# A nanobody at the strand and helix face of a PqqD family protein

A glutamate on a helix of the target, a PqqD family protein from Eubacteriales, anchored neighboring serines in CDR1 of the starting nanobody. A structure prediction model generated all the structures and binding outcomes described here, and none was measured.

Target sequence: MQIKPGFAMRKIAGSNIVVPVGAASSDFNGMITLNDTGAFLWNCFLQPTTEAQVVEALMNEYEVERQRAAADVAHFAALLRENDLLAE

Starting nanobody: DVQLVESGGGLVQPGGSLRLSCAYSGSSMRVTIVDWYRQAPGKERELVAGIRRGRGGAADSTNYADSVKGRFTISRDSAKNTVYLQMNSLKPEDTAVYYCNALWEAKGIGIWYWGQGTQVTVSS

Computed backbone of the complex, before any changes:
């Protein structure tokens, strides 16, 4: 699974902002805001990956137990799917 | 999928009234802000009114552009997943395409979407 191509993330005034660029701007009429943990997860999904791999990455970056990390990753992936942002 | 759909536009005489609807659906995320914007031909899109969901049981908060205060009222019906813009005492300068712009939020992520717009024409 991987985030669809054509999004750029910038940190502006302390916020992580994701916008469509190029051809994606005609398909996505919106803007995404992420806190620092959300931006970390976003970056994990920019390349081909699995939820298990993202769980390991999150645990290596943060002091979080596996069960909580797995729930957070699953929830984030579900939100990406709901918003048509994820290629499987 | 997320949907954000405006309706209720039309042709009305000066001094008349219209009620616009902004219906939202298609996500487990919570809609926390809905703004109404308008854009007249050849002009920039401008904020007209906004409604923000109250946090922790607090009442919703609203805001209005000076040009519409006292004439327009924004409200939310959570049971219908719809925000309304009641427009009274309409003037020719209110003629524009009206857009809703909504924020879906969950922990750590927010997504803004635009609707397609609905035309309001105030003409004698």
């Amino acid at each position: 699974m991987q985030i669809k191509p054509g999004f750029a993330m910038r940190k502006i005034a302390g916020s992580n902002i994701v916008v469509p660029v190029g051809a994606a701007s005609s398909d996505f009429n919106g803007m995404i805001t992420l806190n620092d943990t959300g931006a970390f997860l976003w970056n994990c999904f920019l390349q081909p990956t699995t939820e298990a791999q993202v769980v390991e990455a999150l645990m290596n970056e943060y002091e979080v137990e596996r069960q909580r990390a797995a729930a957070d990753v699953a929830h984030f992936a579900a939100l990406l799917r709901e918003n048509d942002l994820l290629a499987e | 999928d997320v949907q954000l759909v405006e309706s209720g536009g039309g042709l009305v005489q000066p001094g008349g009234s219209l009620r616009l609807s902004c219906a939202y659906s298609g996500s487990s995320m919570r809609v926390t802000i809905v703004d109404w914007y308008r854009q007249a031909p050849g002009k920039e899109r401008e904020l007209v009114a906004g409604i923000r969901r109250g946090r922790g049981g607090a009442a919703d908060s609203t805001n209005y552009a000076d040009s519409v205060k006292g004439r327009f009222t924004i409200s939310r019906d959570s049971a219908k997943n719809t925000v309304y813009l009641q427009m009274n005492s309409l003037k020719p300068e209110d003629t524009a395409v009206y857009y809703c712009n909504a924020l879906w939020e969950a922990k750590g992520i927010g997504i803004w979407y635009w609707g397609q717009g609905t035309q309001v024409t105030v003409s004698s």

Numbering is sequential along each chain, with no antibody scheme applied. That glutamate was target E82. Nearby, binder G108, G110, W112 and W114 paired backbone to backbone with target N35, T33, M31 and N29, respectively. All mutations were in the binder, and each design was built on and compared with the incumbent, the best design so far.

## The CDR3 strand and its CDR1 neighbor

Relative to the incumbent, S28->F + W112->F made a far poorer predicted binder. Binder S28 had hydrogen-bonded to target E82, and W112 had rested against target M31. Phenylalanine lacks serine's hydroxyl, but with no reliable pose, neither mutation could be singled out.

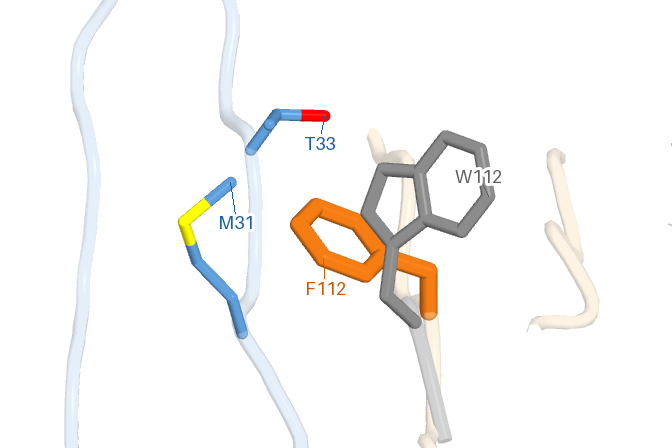
W112->F beside target M31 and T33, with the old side chain gray, the new one orange and target residues blue. Only one of the repeated predictions is pictured each time, with dashes for its possible hydrogen bonds; the discussion ignores those that don't recur across predictions.

Carrying G108->S + I111->G, the nanobody was predicted to bind far worse. Binder G108 had paired with target N35, while I111 had lain against target I32 and N83. The complex could not be modelled confidently, though glycine at 111 plausibly removed packing and loosened the strand.

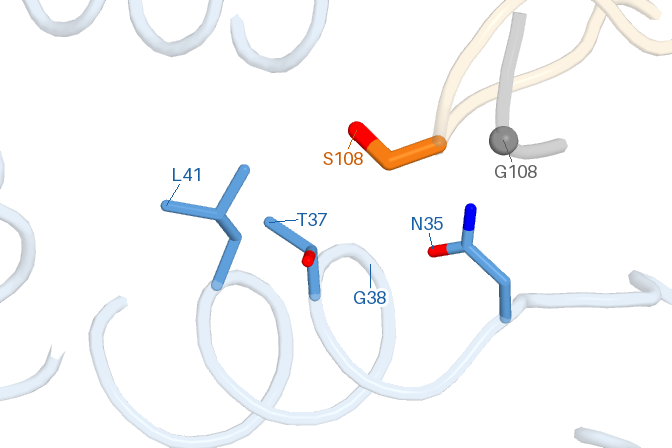
G108->S near target N35, T37, G38 and L41.

W112->V + Y113->H was expected to leave the nanobody much less able to bind. It replaced the tryptophan on target M31 and a tyrosine that touched target F28 and hydrogen-bonded to target N83. No dependable pose emerged to separate their effects.

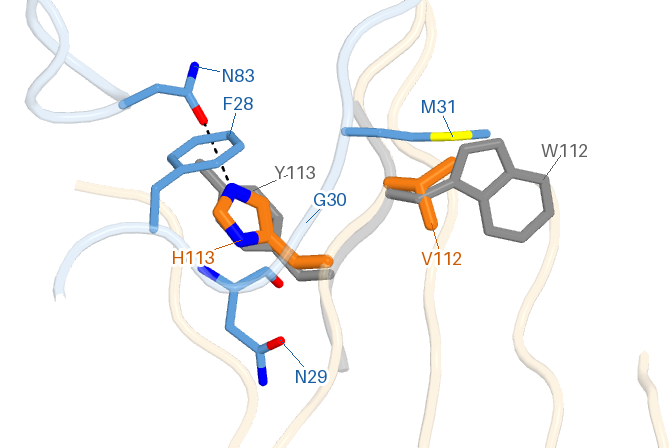
W112->V + Y113->H with target F28, M31 and N83.

With Y113->T alone, the computed verdict was impairment. Threonine only grazed target N29 and G30, apparently too short to reproduce the tyrosine's contacts with target F28 and N83.

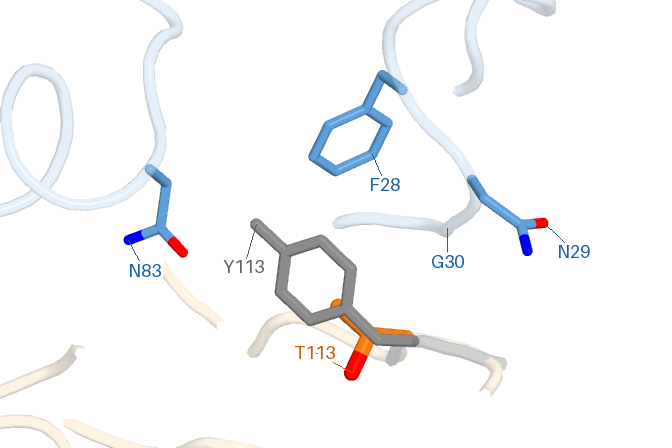
Y113->T among target F28, N29, G30 and N83.

## The helix face and the strand edge

The S28->A + G108->P design was a weaker predicted binder than the incumbent. Alanine kept only the backbone bond to target E82. Proline preserved pairing with target N35 and added packing against target G38 and F76, while binder residues 106, 107 and 109 gained helix contacts. The lost hydroxyl or a stiffer loop may have outweighed these gains.

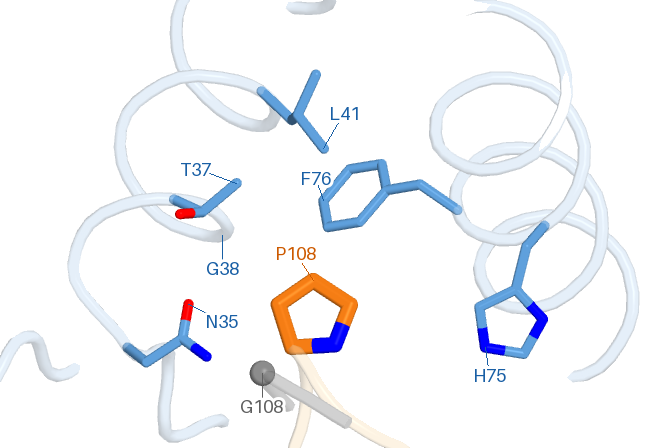
G108->P near target N35, G38 and F76.

I109->M was neutral for predicted affinity. Methionine kept target L34 and exchanged target I32 for F76 and L79, while binder A106 also reached target L79. One set of hydrophobic contacts seemed to substitute for another.

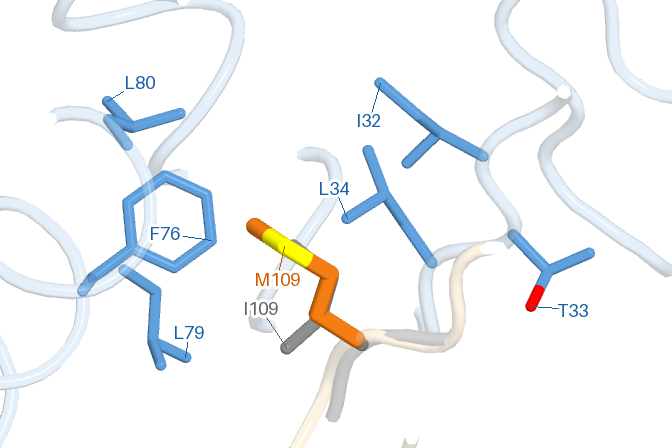
I109->M among target I32, L34, F76 and L79.

Y113->P made a far poorer binder in the model, with no trustworthy pose. Proline lacks the ring and hydroxyl that had met target F28 and N83, and its constrained backbone may have disrupted the pairing on either side.

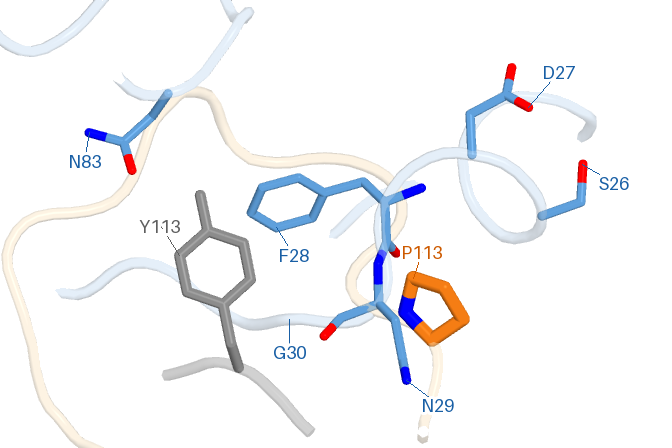
Y113->P laid onto the earlier design's pose, near target F28, N29, G30 and N83.

With S27->K + G110->F, the nanobody was predicted to bind much like the incumbent. Phenylalanine kept the pairing with target T33 but lost glycine's additional bond to it. Lysine gave up the hydrogen bond to target E82, and binder S28 and M29 lost their helix contacts. Possibly in compensation, binder R30 formed a salt bridge with target E82, and binder W104 settled against target L79 and E82.

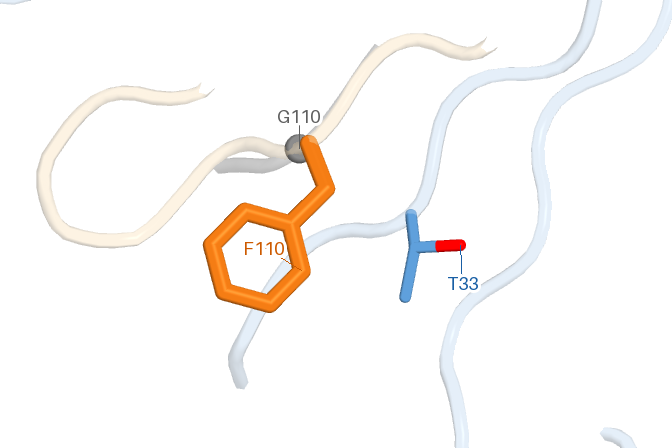
G110->F beside target T33.

G110->Y was expected to leave the nanobody far less able to bind. No reliable pose showed what became of the pairing with target T33. Bulk alone was a poor explanation, since phenylalanine had been accommodated, albeit alongside another mutation.

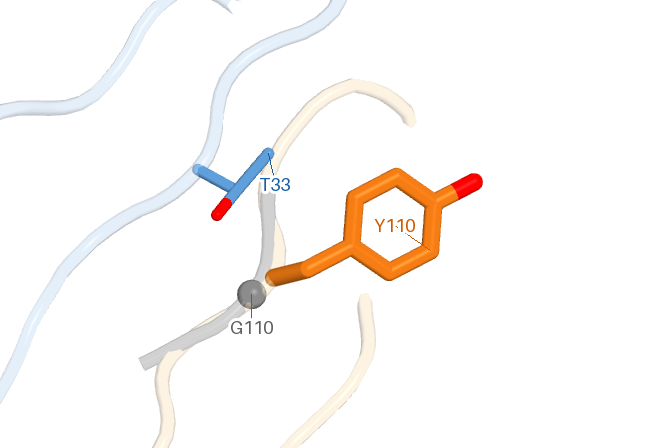
G110->Y beside target T33.

For G110->N, the computed verdict was improvement, and this design became the incumbent. Asparagine retained only the backbone pairing with target T33. Elsewhere, binder A106 met target L79 and binder K107 formed a salt bridge with target D72, suggesting an indirect benefit through the seating of the loop.

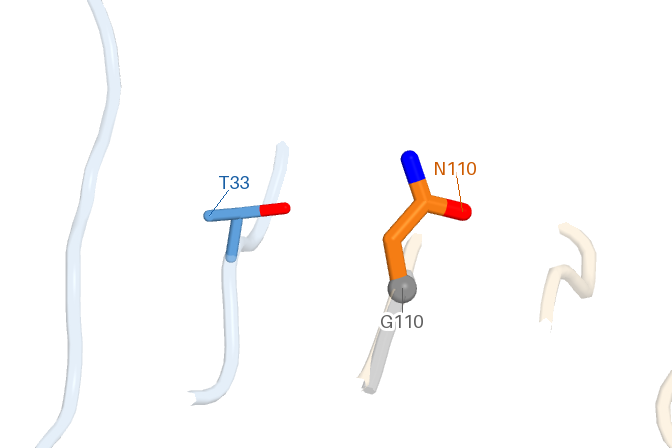
G110->N beside target T33.

G108->H + I109->L gave a stronger predicted binder and was carried forward with N110. Histidine kept the backbone pairing, hydrogen-bonded to target N35 and D72, and nestled against target N35, T37, G38 and F76. Leucine held target L34 and traded I32 for F76, while binder W114 lost its packing on target N29. A ring that both packs and hydrogen-bonds plausibly suited this partly polar site, although neither mutation was tested alone.

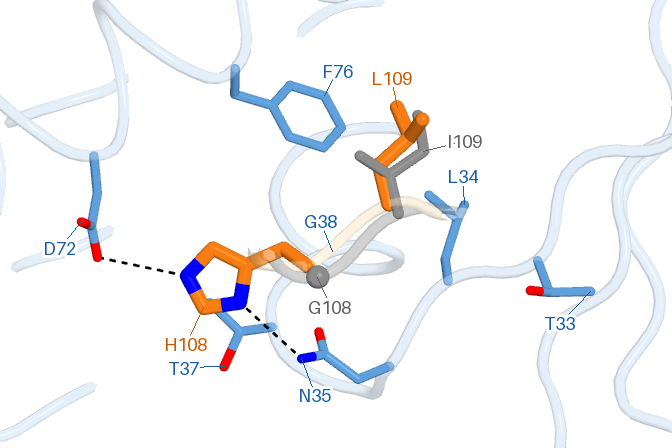
G108->H + I109->L with target L34, N35, T37, G38, D72 and F76.

## CDR1 and the CDR3 turn

S28->T + L109->Y sharply reduced predicted affinity. Threonine lost the hydrogen bonding to target E82. Tyrosine extended the packing at 109 to target I32 and L79 and bonded to target N83, but binder Y113 lost its own bond to that residue. Binder A106 and H108 also shed contacts, so the larger ring may have displaced its neighbors.

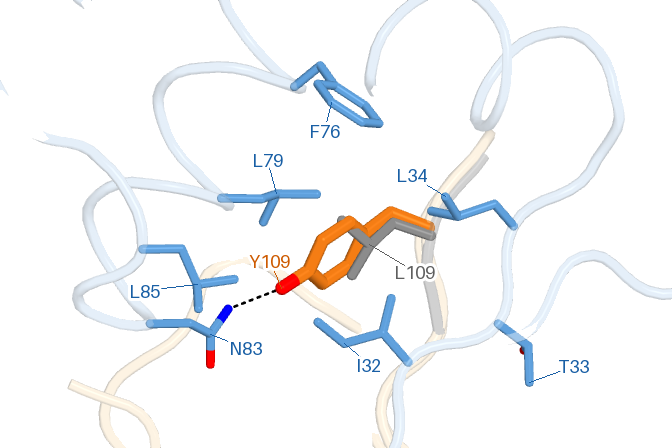
L109->Y among target I32, L34, F76, L79 and N83.

K107->P + N110->G produced a poorer predicted binder. Proline abolished the salt bridge with target D72 and merely brushed target H75. Glycine regained its additional bond to target T33, but binder H108 lost target D72 and G38, and binder A106 left target L79. Either mutation could have unsettled the turn.

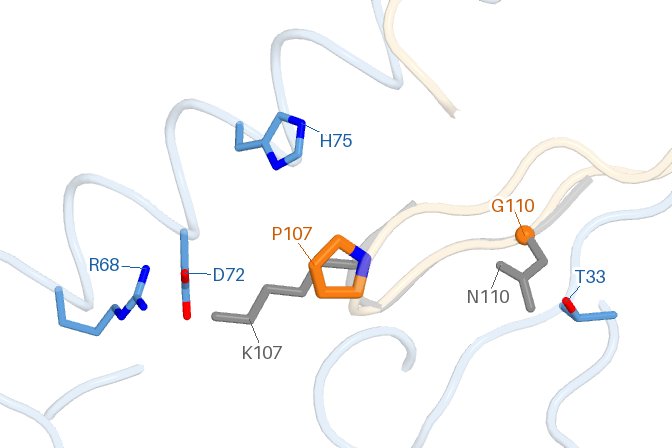
K107->P + N110->G with target T33, D72 and H75.

Carrying N110->R + Y113->N, the nanobody was modelled as binding about as well as the incumbent. Arginine maintained the pairing with target T33, whereas asparagine surrendered the tyrosine's contacts with target F28 and N83. New backbone bonds from binder D1, V2 and K107 to target E82, N83 and N35, respectively, may have offset the loss.

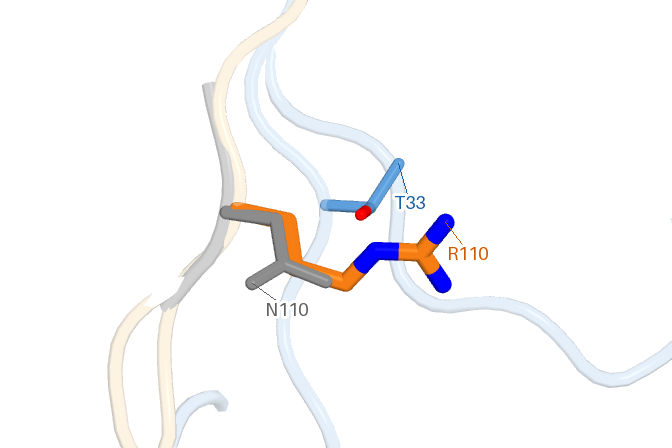
N110->R beside target T33.

M29->T + N110->L was expected to leave the nanobody far less able to bind. Leucine still paired with target T33, but threonine lost methionine's hold on target L79, and binder S27 and S28 released target E82. Binder W104 moved against that helix. Unlike the similar rearrangement with S27->K + G110->F, this one brought no new salt bridge, which may partly explain the difference.

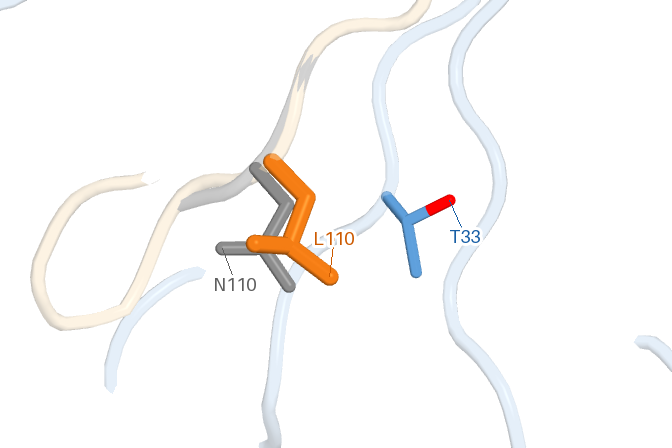
N110->L beside target T33.

With S28->T alone, the computed verdict was essentially no change. Threonine's hydroxyl preserved the hydrogen bonding to target E82 and added packing there, though binder W114 lost a backbone bond to target N29. This implicated L109->Y, alone or in combination, in the earlier decline.

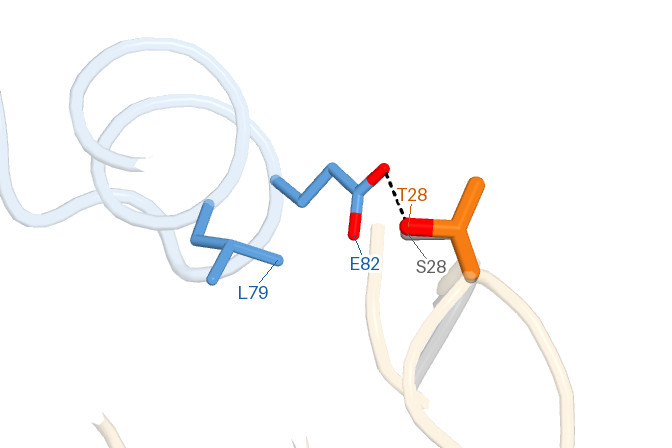
S28->T near target L79 and E82.

## The CDR3 flanks

W104->M + W112->L, set against the incumbent, was a stronger predicted binder and replaced it. Position 104 made no persistent target contact before or after, and leucine, like the incumbent's tryptophan, only paired with the backbone of target M31. Binder V2 gained backbone pairing and packing with target E82, and binder K107 a backbone bond to target N35, while binder S27 released target E82. The mutated residues' own contacts did not explain the improvement.

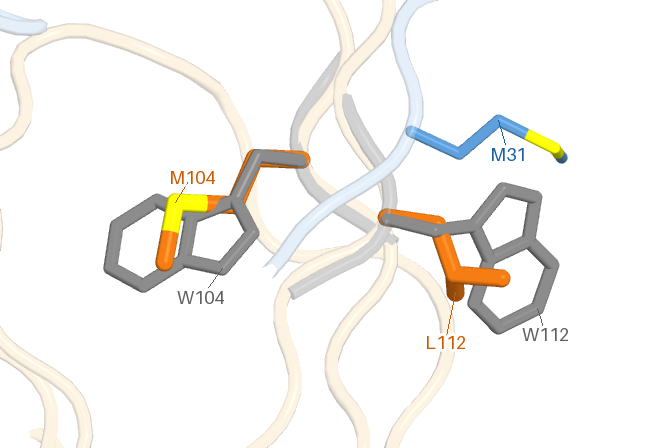
W104->M + W112->L with target M31.

## The assembled interface

The best design carried W104->M + G108->H + I109->L + G110->N + W112->L. It had a confidently modelled interface and was predicted to bind far better than the starting nanobody.

Final nanobody: DVQLVESGGGLVQPGGSLRLSCAYSGSSMRVTIVDWYRQAPGKERELVAGIRRGRGGAADSTNYADSVKGRFTISRDSAKNTVYLQMNSLKPEDTAVYYCNALMEAKHLNILYWGQGTQVTVSS

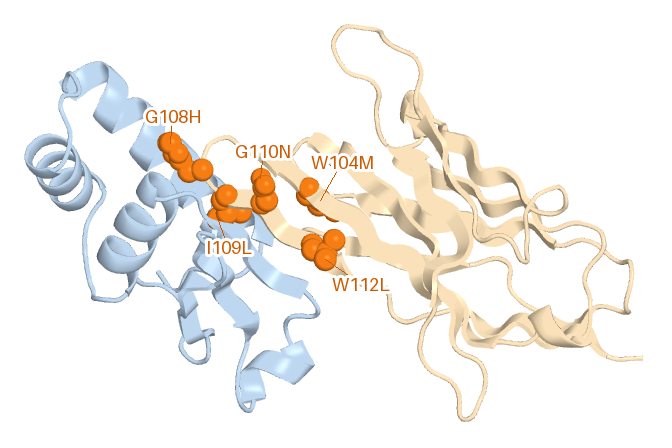
The final complex, with the target pale blue, the binder pale orange and side chains that differ from the start as orange spheres.

The predictions favored a binder strand whose positions 108, 110, 112 and 114 paired with the target backbone from N35 to N29. Along it, they favored histidine at 108 for packing and hydrogen bonding, leucine-like side chains at 109 and 111 against target F28, I32, L34 and F76, and tyrosine at 113 to reach target F28 and N83. Asparagine was preferred at 110, and leucine at 112 together with methionine at 104, apparently for indirect reasons. On the helix, the favored arrangement set binder K107 against target D72, a small hydroxyl side chain at 28 against target E82, and binder M29 and A106 against target L79.

The clearest changes to avoid were tyrosine at 110 and threonine or proline at 113, each predicted to weaken binding on its own. Tyrosine at 109, glycine at 111, proline at 107 or 108, and loss of the hydroxyl at 28 or the methionine at 29 were disfavored only in paired mutations, so their individual costs remained uncertain.